Mutating a minibinder against a Sphingomonadaceae SH3b domain-containing protein

The site on this SH3b domain-containing protein from Sphingomonadaceae posed a problem of mixed chemistry. Strands and loops set aromatic and aliphatic side chains among acidic and basic ones, so a binder had to cover nonpolar surface while accommodating charges of both signs.

Target sequence: MTRWAVLLLMLAAPAAAQEAEDVQYWASISSGEALMRTGPGKTYPATWKYQRRDLPVRITQRYDNWRKITDPDGETGWMAVALLSERRTGMIRGDEAVPLYVTPDFEAPIRYRAEPGVVGKLDECNGTFCLMVMDDSRDGWVSQDVLWGVDPGETFE

Starting binder sequence: QSFFNNVLNPDGTFRPLIPGTAIPLTAAEVKEEVAKADFDFSYDEDDTDEEVVEKWEEYLRRRQ

Predicted structure:
């Protein structure tokens, strides 16, 4: 009798308790002006403004048309998915300019240098270097170790 | 796109045209937010811009 009632301790969490979904992927801001909010909806107050199209951000949760993002400085909050793109970009981190190489090799000729905060499109990553495209005619290979916008060892073409 | 807001210096070094990442809201932007949504937040008509922003930041801290 009471032992069967203990079996009813089904501790099954109601489905409603899991409204936001944990995810992990890279995205970029697709608008020249975007607000970060404290929660997933326009009824939540705005905390930060972004005026930088193509800024790479990490997506860590989704809820409806909202995404929880982490910016390059570690600030977190929610942004409307309409303001985001899965287009891959990277931002140079650190305290000094880094080389952009002609080929993906630390001993290759340096084509350009890029200061911290520079953003470019990531066309390809080979696990050590990414091809960073700066505009229609200029690109170079940069170490993945100095990029925000790509995982360590990540590969894609 | 060639629109990453970078500038190429004559020495071959790219630099960002737009510095930083996140920008705090201005008092005008706070007032616009309050006008668009029914937050439990208010400010005095005589508040300076700095006072409006400080009250907003305090309001945000309390809701975390």
């Amino acid at each position: 009798m009471t032992r069967w009632a203990v079996l009813l301790l089904m501790l099954a969490a109601p489905a409603a308790a899991q409204e936001a979904e944990d995810v992990q992927y890279w995205a970029s801001i697709s608008s020249g002006e975007a607000l970060m909010r404290t929660g997933p909806g326009k009824t939540y107050p705005a905390t930060w403004k972004y005026q930088r199209r193509d800024l790479p951000v990490r997506i860590t949760q989704r809820y409806d048309n909202w995404r929880k993002i982490t910016d390059p400085d570690g600030e977190t909050g929610w942004m409307a998915v309409a303001l985001l793109s899965e287009r891959r970009t990277g931002m140079i981190r650190g305290d000094e300019a880094v080389p952009l190489y002609v080929t993906p090799d630390f001993e290759a000729p340096i084509r350009y240098r890029a200061e911290p905060g520079v953003v470019g499109k990531l066309d390809e990553c080979n696990g050590t270097f990414c091809l960073m495209v700066m505009d229609d005619s200029r690109d170079g290979w940069v170490s993945q170790d100095v990029l925000w916008g790509v995982d360590p060892g990540e590969t894609f073409e | 796109q060639s629109f990453f807001n970078n500038v190429l210096n004559p020495d071959g070094t790219f630099r960002p045209l737009i510095p930083g990442t996140a920008i705090p809201l201005t008092a005008a932007e706070v007032k616009e937010e309050v006008a668009k949504a029914d937050f439990d937040f208010s400010y005095d008509e005589d508040d300076t811009d700095e006072e409006v922003v400080e009250k907003w930041e305090e309001y945000l801290r309390r809701r975390q």

The starting design was a 64-residue minibinder with two short strands, a long loop and two helices. Each trial applied mutations to the parent, the best design up to that point, and was judged against it. All structures and effects came from comparing computed models of the complex, and none was measured.

Trial 1. Gly20His/Thr21Asn outperformed the starting design in silico. In the binder's long loop, Thr21 had rested against target Leu55 and Pro72 and hydrogen-bonded to Asp73. Asn21 kept Leu55 and Asp73 and added a hydrogen bond to target Arg52, while His20, like the glycine, only grazed that arginine. An amide can both donate and accept hydrogen bonds, which may suit this spot, although neither mutation was isolated. Both were carried forward.

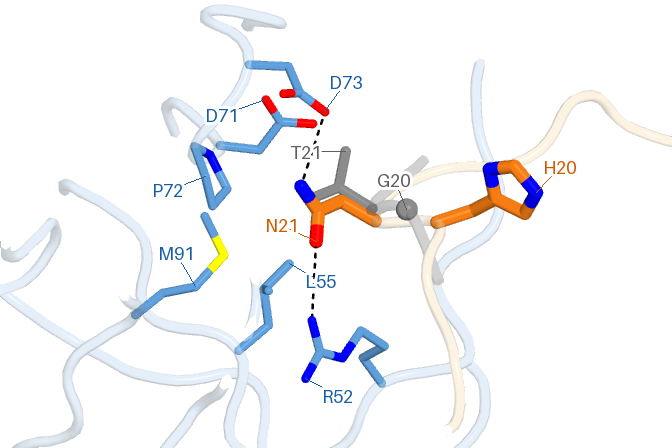
Thr21Asn and Gly20His near target Arg52, Leu55 and Asp73, with old side chains in gray, new ones in orange and target residues in blue. In every panel, a dashed line is a polar contact in that particular model; a bond that most other predictions lack is treated as absent in the text.

Trial 2. Asn5Lys/Arg15Ile scored far below the parent. The model could no longer place the binder with confidence, so no new contacts could be read. Binder Asn5 had had no stable partner, whereas Arg15, on the second strand, had lain against target Glu115. Removing a positive charge beside that carboxylate was one possible cause.

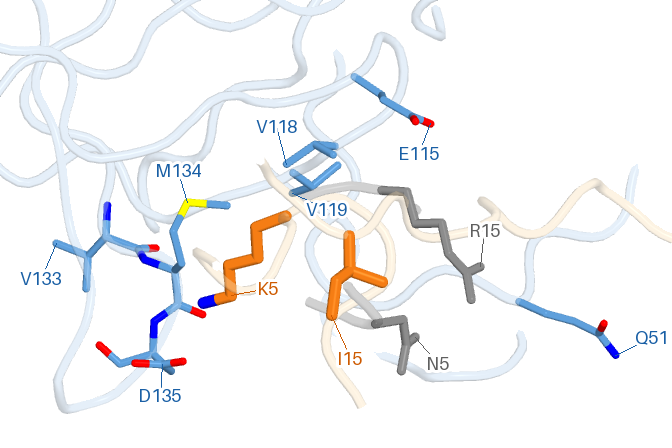
Asn5Lys and Arg15Ile, with the variant overlaid on the parent's pose, near target Glu115, Val119 and Met134.

Trial 3. With Ile18Arg/Ala22Asp, predicted affinity was much lower. Asp22 still sat on target Trp48 and Tyr50, as the alanine had, but brought a negative charge close to target Asp71, Asp73 and Glu75, making repulsion a likely contributor. In the same binder loop, Ile18 had packed against target Arg52, and Arg18 merely brushed Gln51.

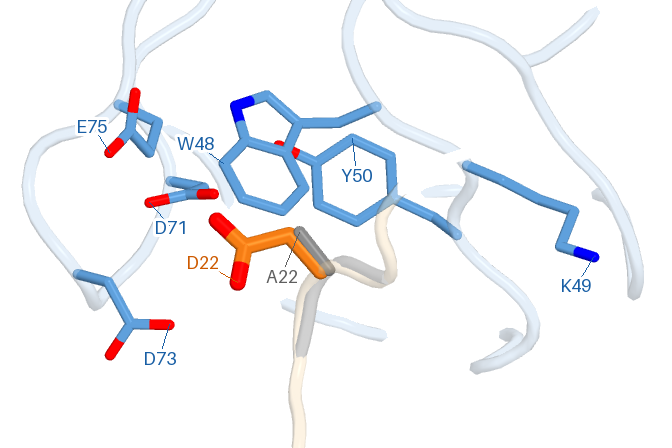
Ala22Asp beside target Trp48, Tyr50, Asp71, Asp73 and Glu75.

Trial 4. Ala22Lys/Lys36Ala was predicted to stabilize the complex. Lys22 retained the packing on target Trp48 and Tyr50, reached Glu75, and formed salt bridges with Asp71 and Asp73. Lysine's hydrocarbon stem and charged tip seemed well matched to aromatic rings bordered by acids. Position 36, in the binder's first helix, made no lasting contact in either form, though an indirect effect remained possible. This variant became the parent.

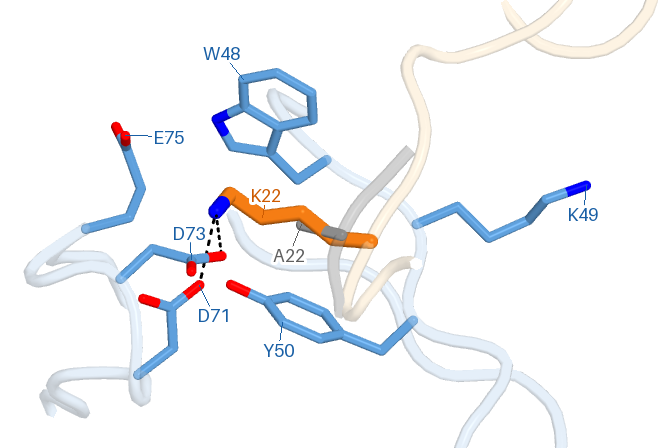
Ala22Lys beside target Trp48, Tyr50, Asp71, Asp73 and Glu75.

Trial 5. Phe4Ile/Asn6Trp left predicted affinity about the same. Binder Phe4 had nestled among target Asp54, Arg87, Val119, Gly120, Lys121 and Met134, and Ile4 abandoned that patch. On the first strand, Trp6 traded the asparagine's hydrogen bond to the target Val119 backbone for one to the Met134 backbone, and leaned on Met134 and Asp135. Binder Phe3 also picked up target Arg53, so gains may have offset losses. The parent was kept.

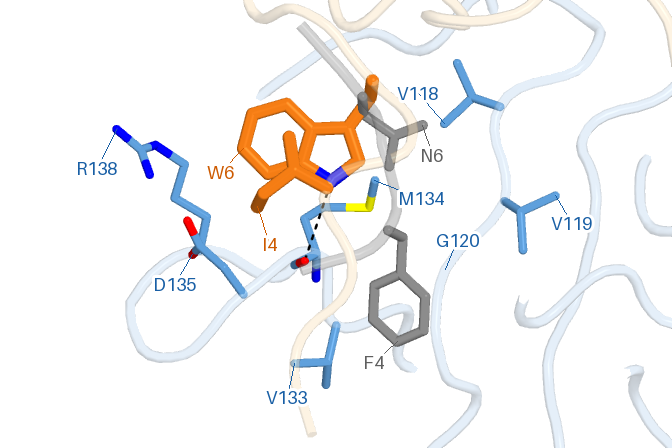
Asn6Trp and Phe4Ile near target Val119, Gly120, Met134 and Asp135.

Trial 6. Under Phe3Leu/Leu60Lys, the modelled interface deteriorated sharply. The contacts did little to explain this. Binder residue 3 stayed at the fringe of the site, and Lys60, in the second helix, touched target Pro45 and Thr47 just as the leucine had. Putting a charge into that largely nonpolar contact may have been costly.

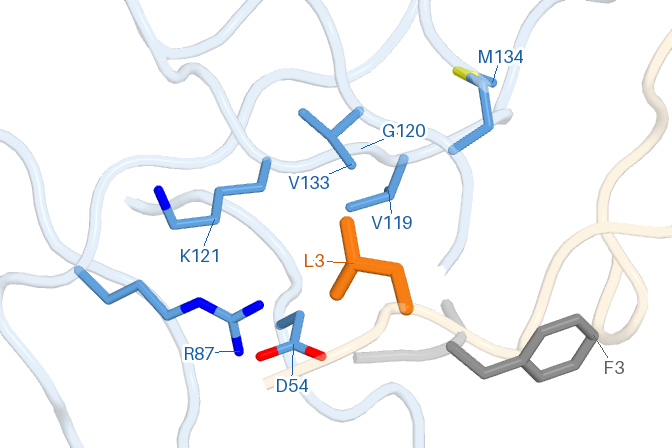
Phe3Leu near target Asp54, Arg87 and Met134.

Trial 7. Phe4Val/Leu25Tyr underperformed the parent by a wide margin in silico. Val4 made no sustained contact. In the long loop, Leu25 had packed against target Ala46 and Trp48; Tyr25 kept Ala46 but exchanged Trp48 for Leu35, and binder Glu33 slipped off Ala46. Since Phe4's contacts had been lost without a net penalty in trial 5, the bulkier ring at 25 was the stronger suspect.

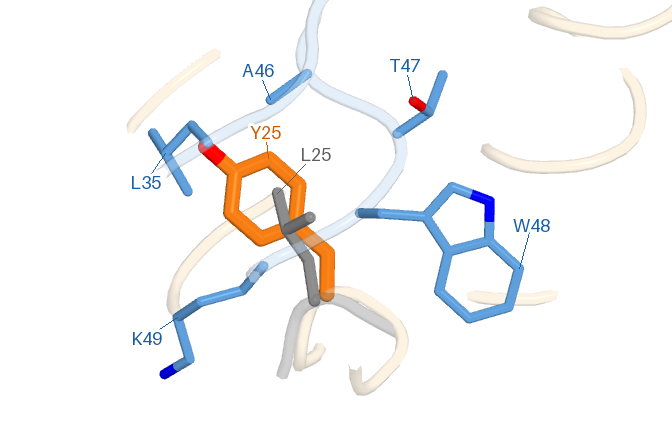
Leu25Tyr among target Leu35, Ala46 and Trp48.

Trial 8. Phe4Leu/Phe14Val/Leu25Phe was predicted to destabilize the complex severely. On the second strand, Val14 preserved the backbone hydrogen bonds to target Arg113 and Glu115 but lost Phe14's packing on Ala114 and Arg138, and binder Gly12 lost its backbone bond to Arg113. Leu4 left the phenylalanine's patch almost entirely. Phe25 spread across target Leu35 and Ala46 through Lys49, yet this wider contact did not rescue the design. No single mutation could be blamed.

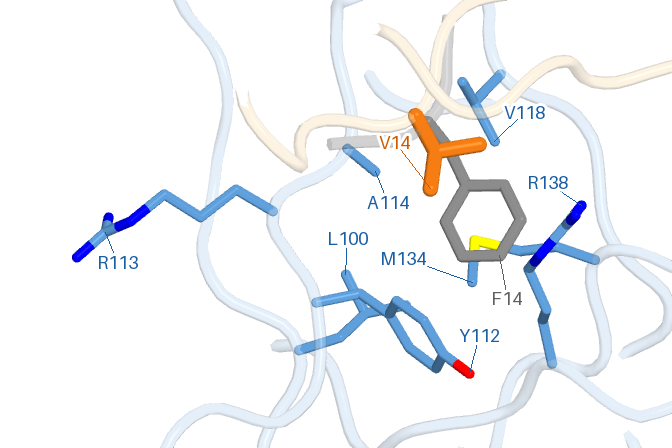
Phe14Val near target Tyr112, Ala114, Val118, Met134 and Arg138.

Trial 9. Leu8Phe/Ile23Trp scored level with the parent and was not adopted. Phe8, on the first strand, met target Tyr112 and Arg138 as the leucine had. Trp23 maintained the loop's backbone pairing with target Lys49, while its side chain moved from Lys49 to pack against and hydrogen-bond with Gln51. Both positions appeared to have room for a ring, with no net benefit.

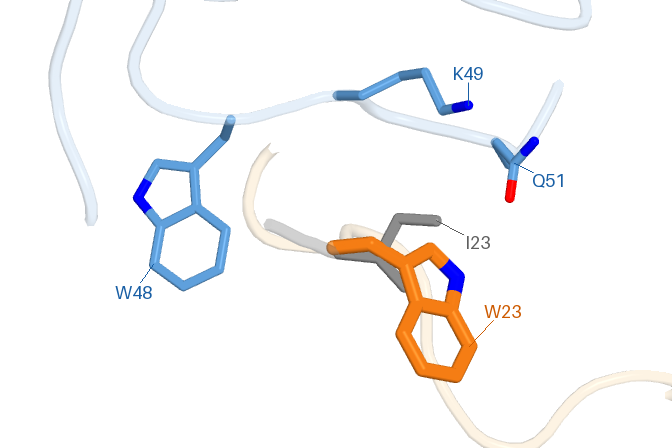
Ile23Trp beside target Trp48, Lys49 and Gln51.

Trial 10. For Phe4Asp/Thr13Val/Phe14Leu, the modelled interface was essentially no better or worse, and the parent stood. Leu14 held the backbone bonds and the packing on target Tyr112, Ala114, Val118 and Met134, giving up only Arg138. Val13 added target Glu115 to the threonine's contact with Arg113. Asp4 lost the aromatic packing and lay near the like-charged target Asp135, but binder Asn5 engaged Val119 and Asp135, perhaps compensating.

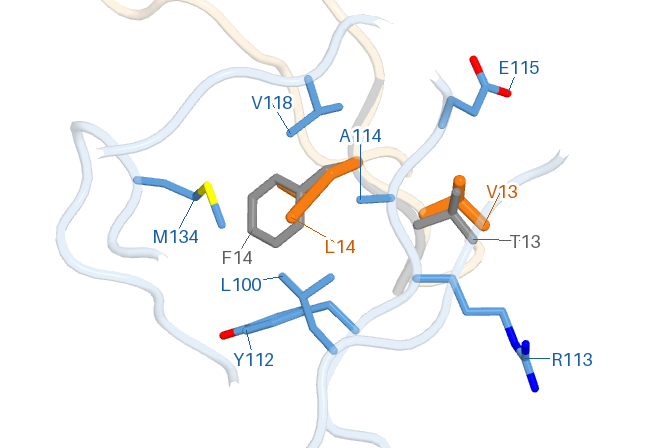
Phe14Leu and Thr13Val near target Tyr112, Arg113, Glu115, Val118 and Met134.

Trial 11. Thr13Asp/His20Tyr gave a lower predicted affinity. Asp13 lost the threonine's packing on target Arg113 and sat near the negative Glu115. Tyr20 reached much farther than the histidine, covering target Tyr50, Leu55, Pro72 and Met91 and hydrogen-bonding to Asp71 and Asp73, but binder Asn21 lost its hold on Arg52, Leu55 and Asp73. Either repulsion or displacement of the asparagine could have outweighed the new contacts.

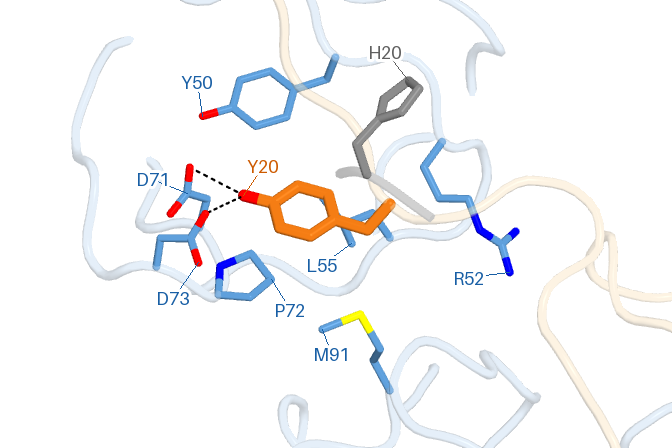
His20Tyr among target Tyr50, Leu55, Asp71, Pro72, Asp73 and Met91.

Trial 12. Arg15Leu/His20Tyr/Glu33Trp fell far below the parent in silico. No reliable binding arrangement emerged. The mutations removed both the arginine beside target Glu115 and the carboxylate with which binder Glu33, in the first helix, had formed a salt bridge to target Arg37. As in trial 2, an uncertain placement accompanied a hydrophobic residue at 15, suggestive evidence though not proof.

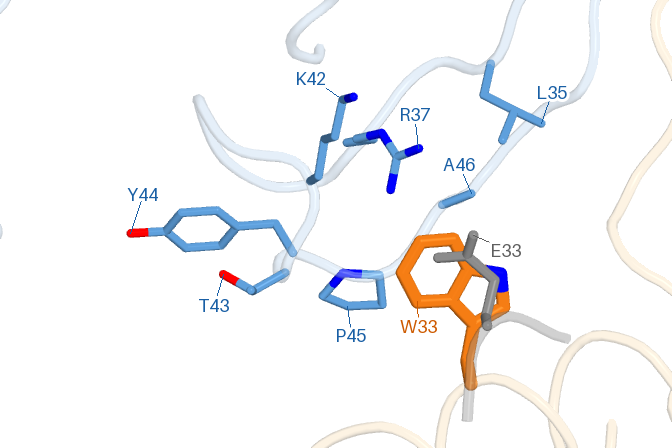
Glu33Trp near target Arg37, Pro45 and Ala46.

Trial 13. Phe14Trp/Glu29Gln neither stabilized nor destabilized the predicted complex appreciably, and was set aside. Trp14 kept all of the phenylalanine's contacts and extended to target Asp135. In the first helix, Gln29 gave up the salt bridge that Glu29 had made with target Lys49. Either the effects cancelled or both were small.

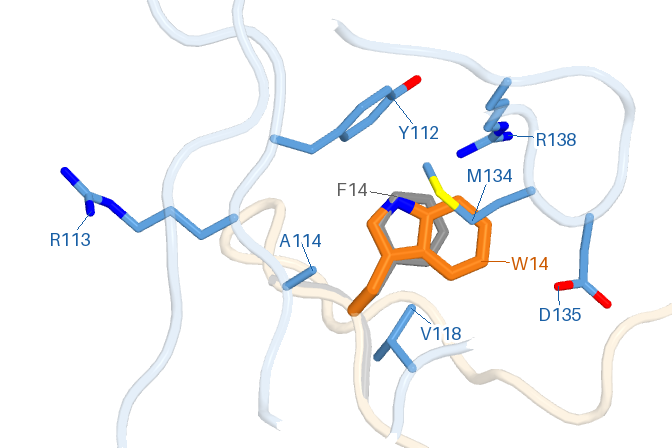
Phe14Trp among target Tyr112, Val118, Met134, Asp135 and Arg138.

Trial 14. Asn6Leu/His20Ile performed on a par with the parent in silico and did not replace it. Leu6 exchanged a hydrogen bond to the target Val119 backbone for nonpolar contact with Val118 and Met134, apparently an even trade. Ile20 stayed peripheral like the histidine, skimming target Gln51, while binder Asn21 gained a backbone bond to Gln51 and lost its bond to Asp73.

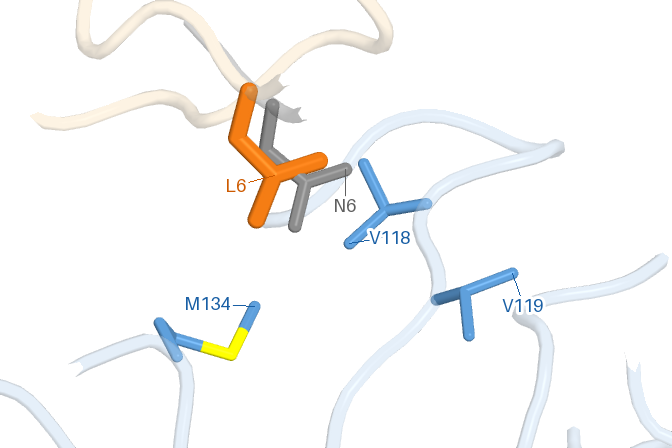
Asn6Leu near target Val118, Val119 and Met134.

Trial 15. Ser2Gly/Phe39Val lowered predicted affinity steeply. Binder Phe39, in the loop between the helices, had covered target Thr43, Tyr44 and Pro45, and the shorter valine reached only Pro45. Ser2 had hardly engaged the target and Gly2 made no steady contact, so the lost aromatic cover seemed the likelier cause.

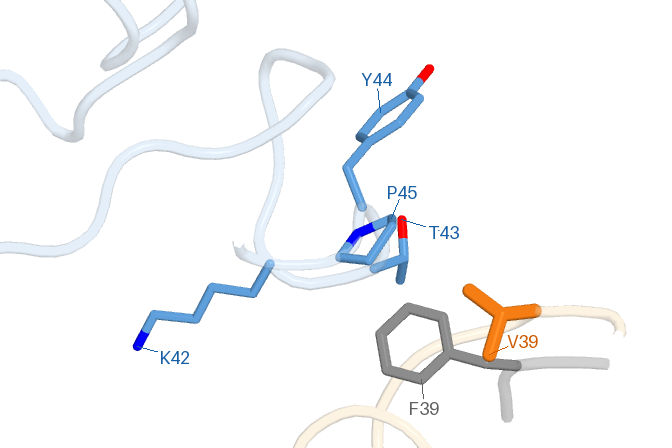
Phe39Val beside target Thr43, Tyr44 and Pro45.

Trial 16. Asn21Thr/Lys22Ala, which restored the starting residues at both positions, scored about the same as the parent. Ala22 lost the salt bridges to target Asp71 and Asp73, and Thr21 lost the hydrogen bond to Arg52 while keeping the one to Asp73. Binder Ile18 took up Arg52 instead. This tempered the readings of trials 1 and 4, since Asn21 and Lys22 appeared replaceable together. Both nevertheless stayed in the parent.

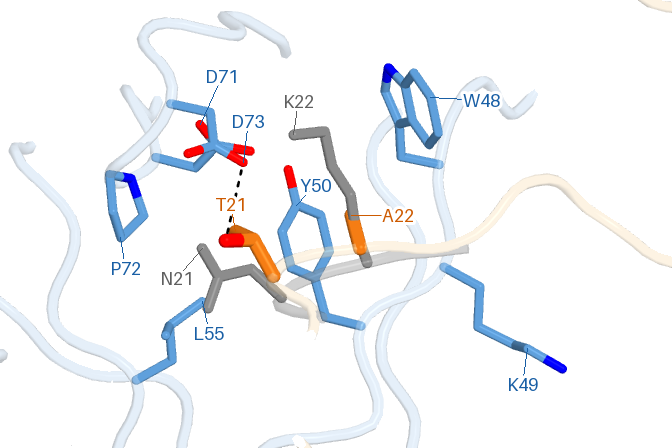
Asn21Thr and Lys22Ala near target Trp48, Tyr50, Asp71 and Asp73.

Trial 17. Gln1Leu/Ile23Asp/Glu33Asn made the modelled interface far worse. Asn33 lost the salt bridge to target Arg37 and hydrogen-bonded to the Ala46 backbone, which binder Trp56 ceased to do; binder Phe39 also left target Thr43 and Tyr44. Asp23 kept its backbone pairing with target Lys49 but not the isoleucine's packing, and Leu1 lost a backbone bond to target Asp136. With losses so dispersed, the cause remained uncertain.

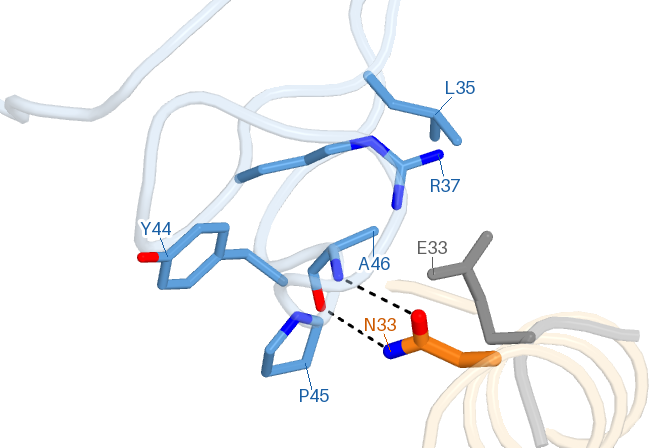
Glu33Asn near target Arg37, Tyr44, Pro45 and Ala46.

Trial 18. Phe4Tyr/Glu33Lys/Ala37Val strongly underperformed in silico. Tyr4 preserved the phenylalanine's packing and added hydrogen bonds to target Arg87 and Arg52, and binder residue 37 had little contact before or after. Lys33, however, left target Arg37 and Ala46 for Trp48, and binder Glu29 lost its packing on target Lys49. The broken salt bridge was the most plausible explanation, consistent with trials 12 and 17.

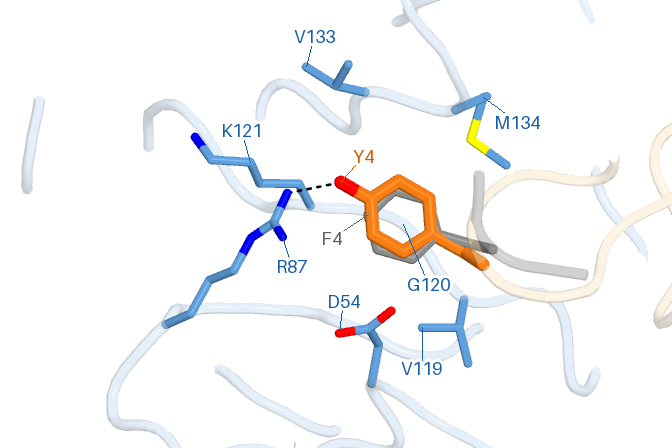
Phe4Tyr among target Asp54, Arg87, Val119, Lys121 and Met134.

Trial 19. With Asn5Gly/Ile23Val/Glu57Gln, the modelled interface improved. Gly5 made a backbone hydrogen bond to target Arg52 where Asn5 had had no partner, and binder Phe4 and Asn6 bonded to that arginine too, possibly helped by glycine's flexibility. Val23 retained target Lys49 and added Gln51, while residue 57, in the second helix, stayed off the interface. Similar Arg52 bonds had appeared in trials 9 and 13 without a gain, so the contacts were only a partial explanation. All three mutations were kept.

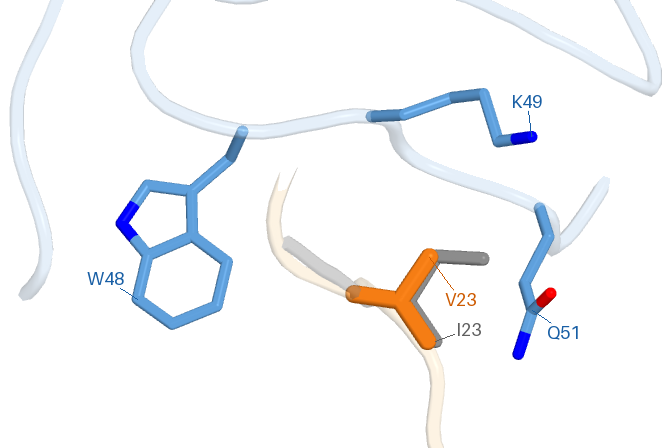
Ile23Val beside target Trp48, Lys49 and Gln51.

The design from trial 19 was the best overall. It carried Asn5Gly/Gly20His/Thr21Asn/Ala22Lys/Ile23Val/Lys36Ala/Glu57Gln, scored far above the starting design, and had a confidently predicted interface.

Final binder sequence: QSFFGNVLNPDGTFRPLIPHNKVPLTAAEVKEEVAAADFDFSYDEDDTDEEVVEKWQEYLRRRQ

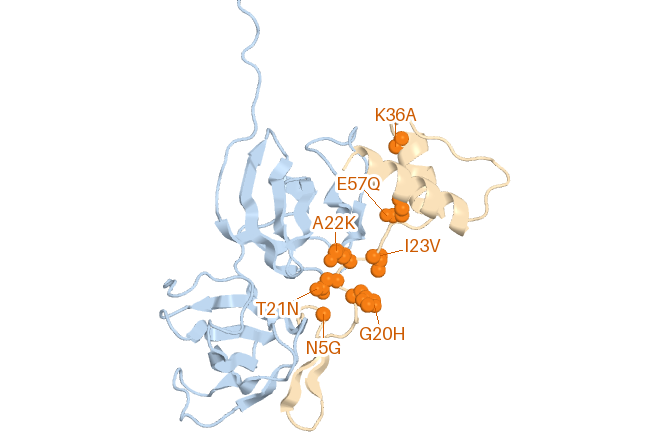
The final complex, with the target in pale blue, the binder in pale orange and side chains that differ from the start as orange spheres.

The predictions favored a binder that paired its backbone with the target in two places, through residues 12 and 14 at target Arg113 and Glu115, and through 21 and 23 at target Gln51 and Lys49. Around these, they favored a sizeable hydrophobic side chain at 14 (Phe, Leu or Trp), an uncharged one at 23, leucine at 25, and Phe39, Trp56, Tyr59 and Leu60 around target Pro45. The preferred charges were Glu33 facing target Arg37, Arg15 beside target Glu115 and, less strictly, Lys22 at the acidic cluster. The best model also surrounded target Arg52 with hydrogen bonds from binder residues 4 to 6 and Asn21. Positions 6 and 8 tolerated other side chains, and even the extensive packing of Phe4 could be replaced.

Because mutations always came in groups, the cautions were inferences. The predictions disfavored aspartate at 13, 22 or 23, tyrosine at 20, aromatic rings at 25, valine at 14 or 39, lysine at 60, and every tested replacement of Arg15 or Glu33.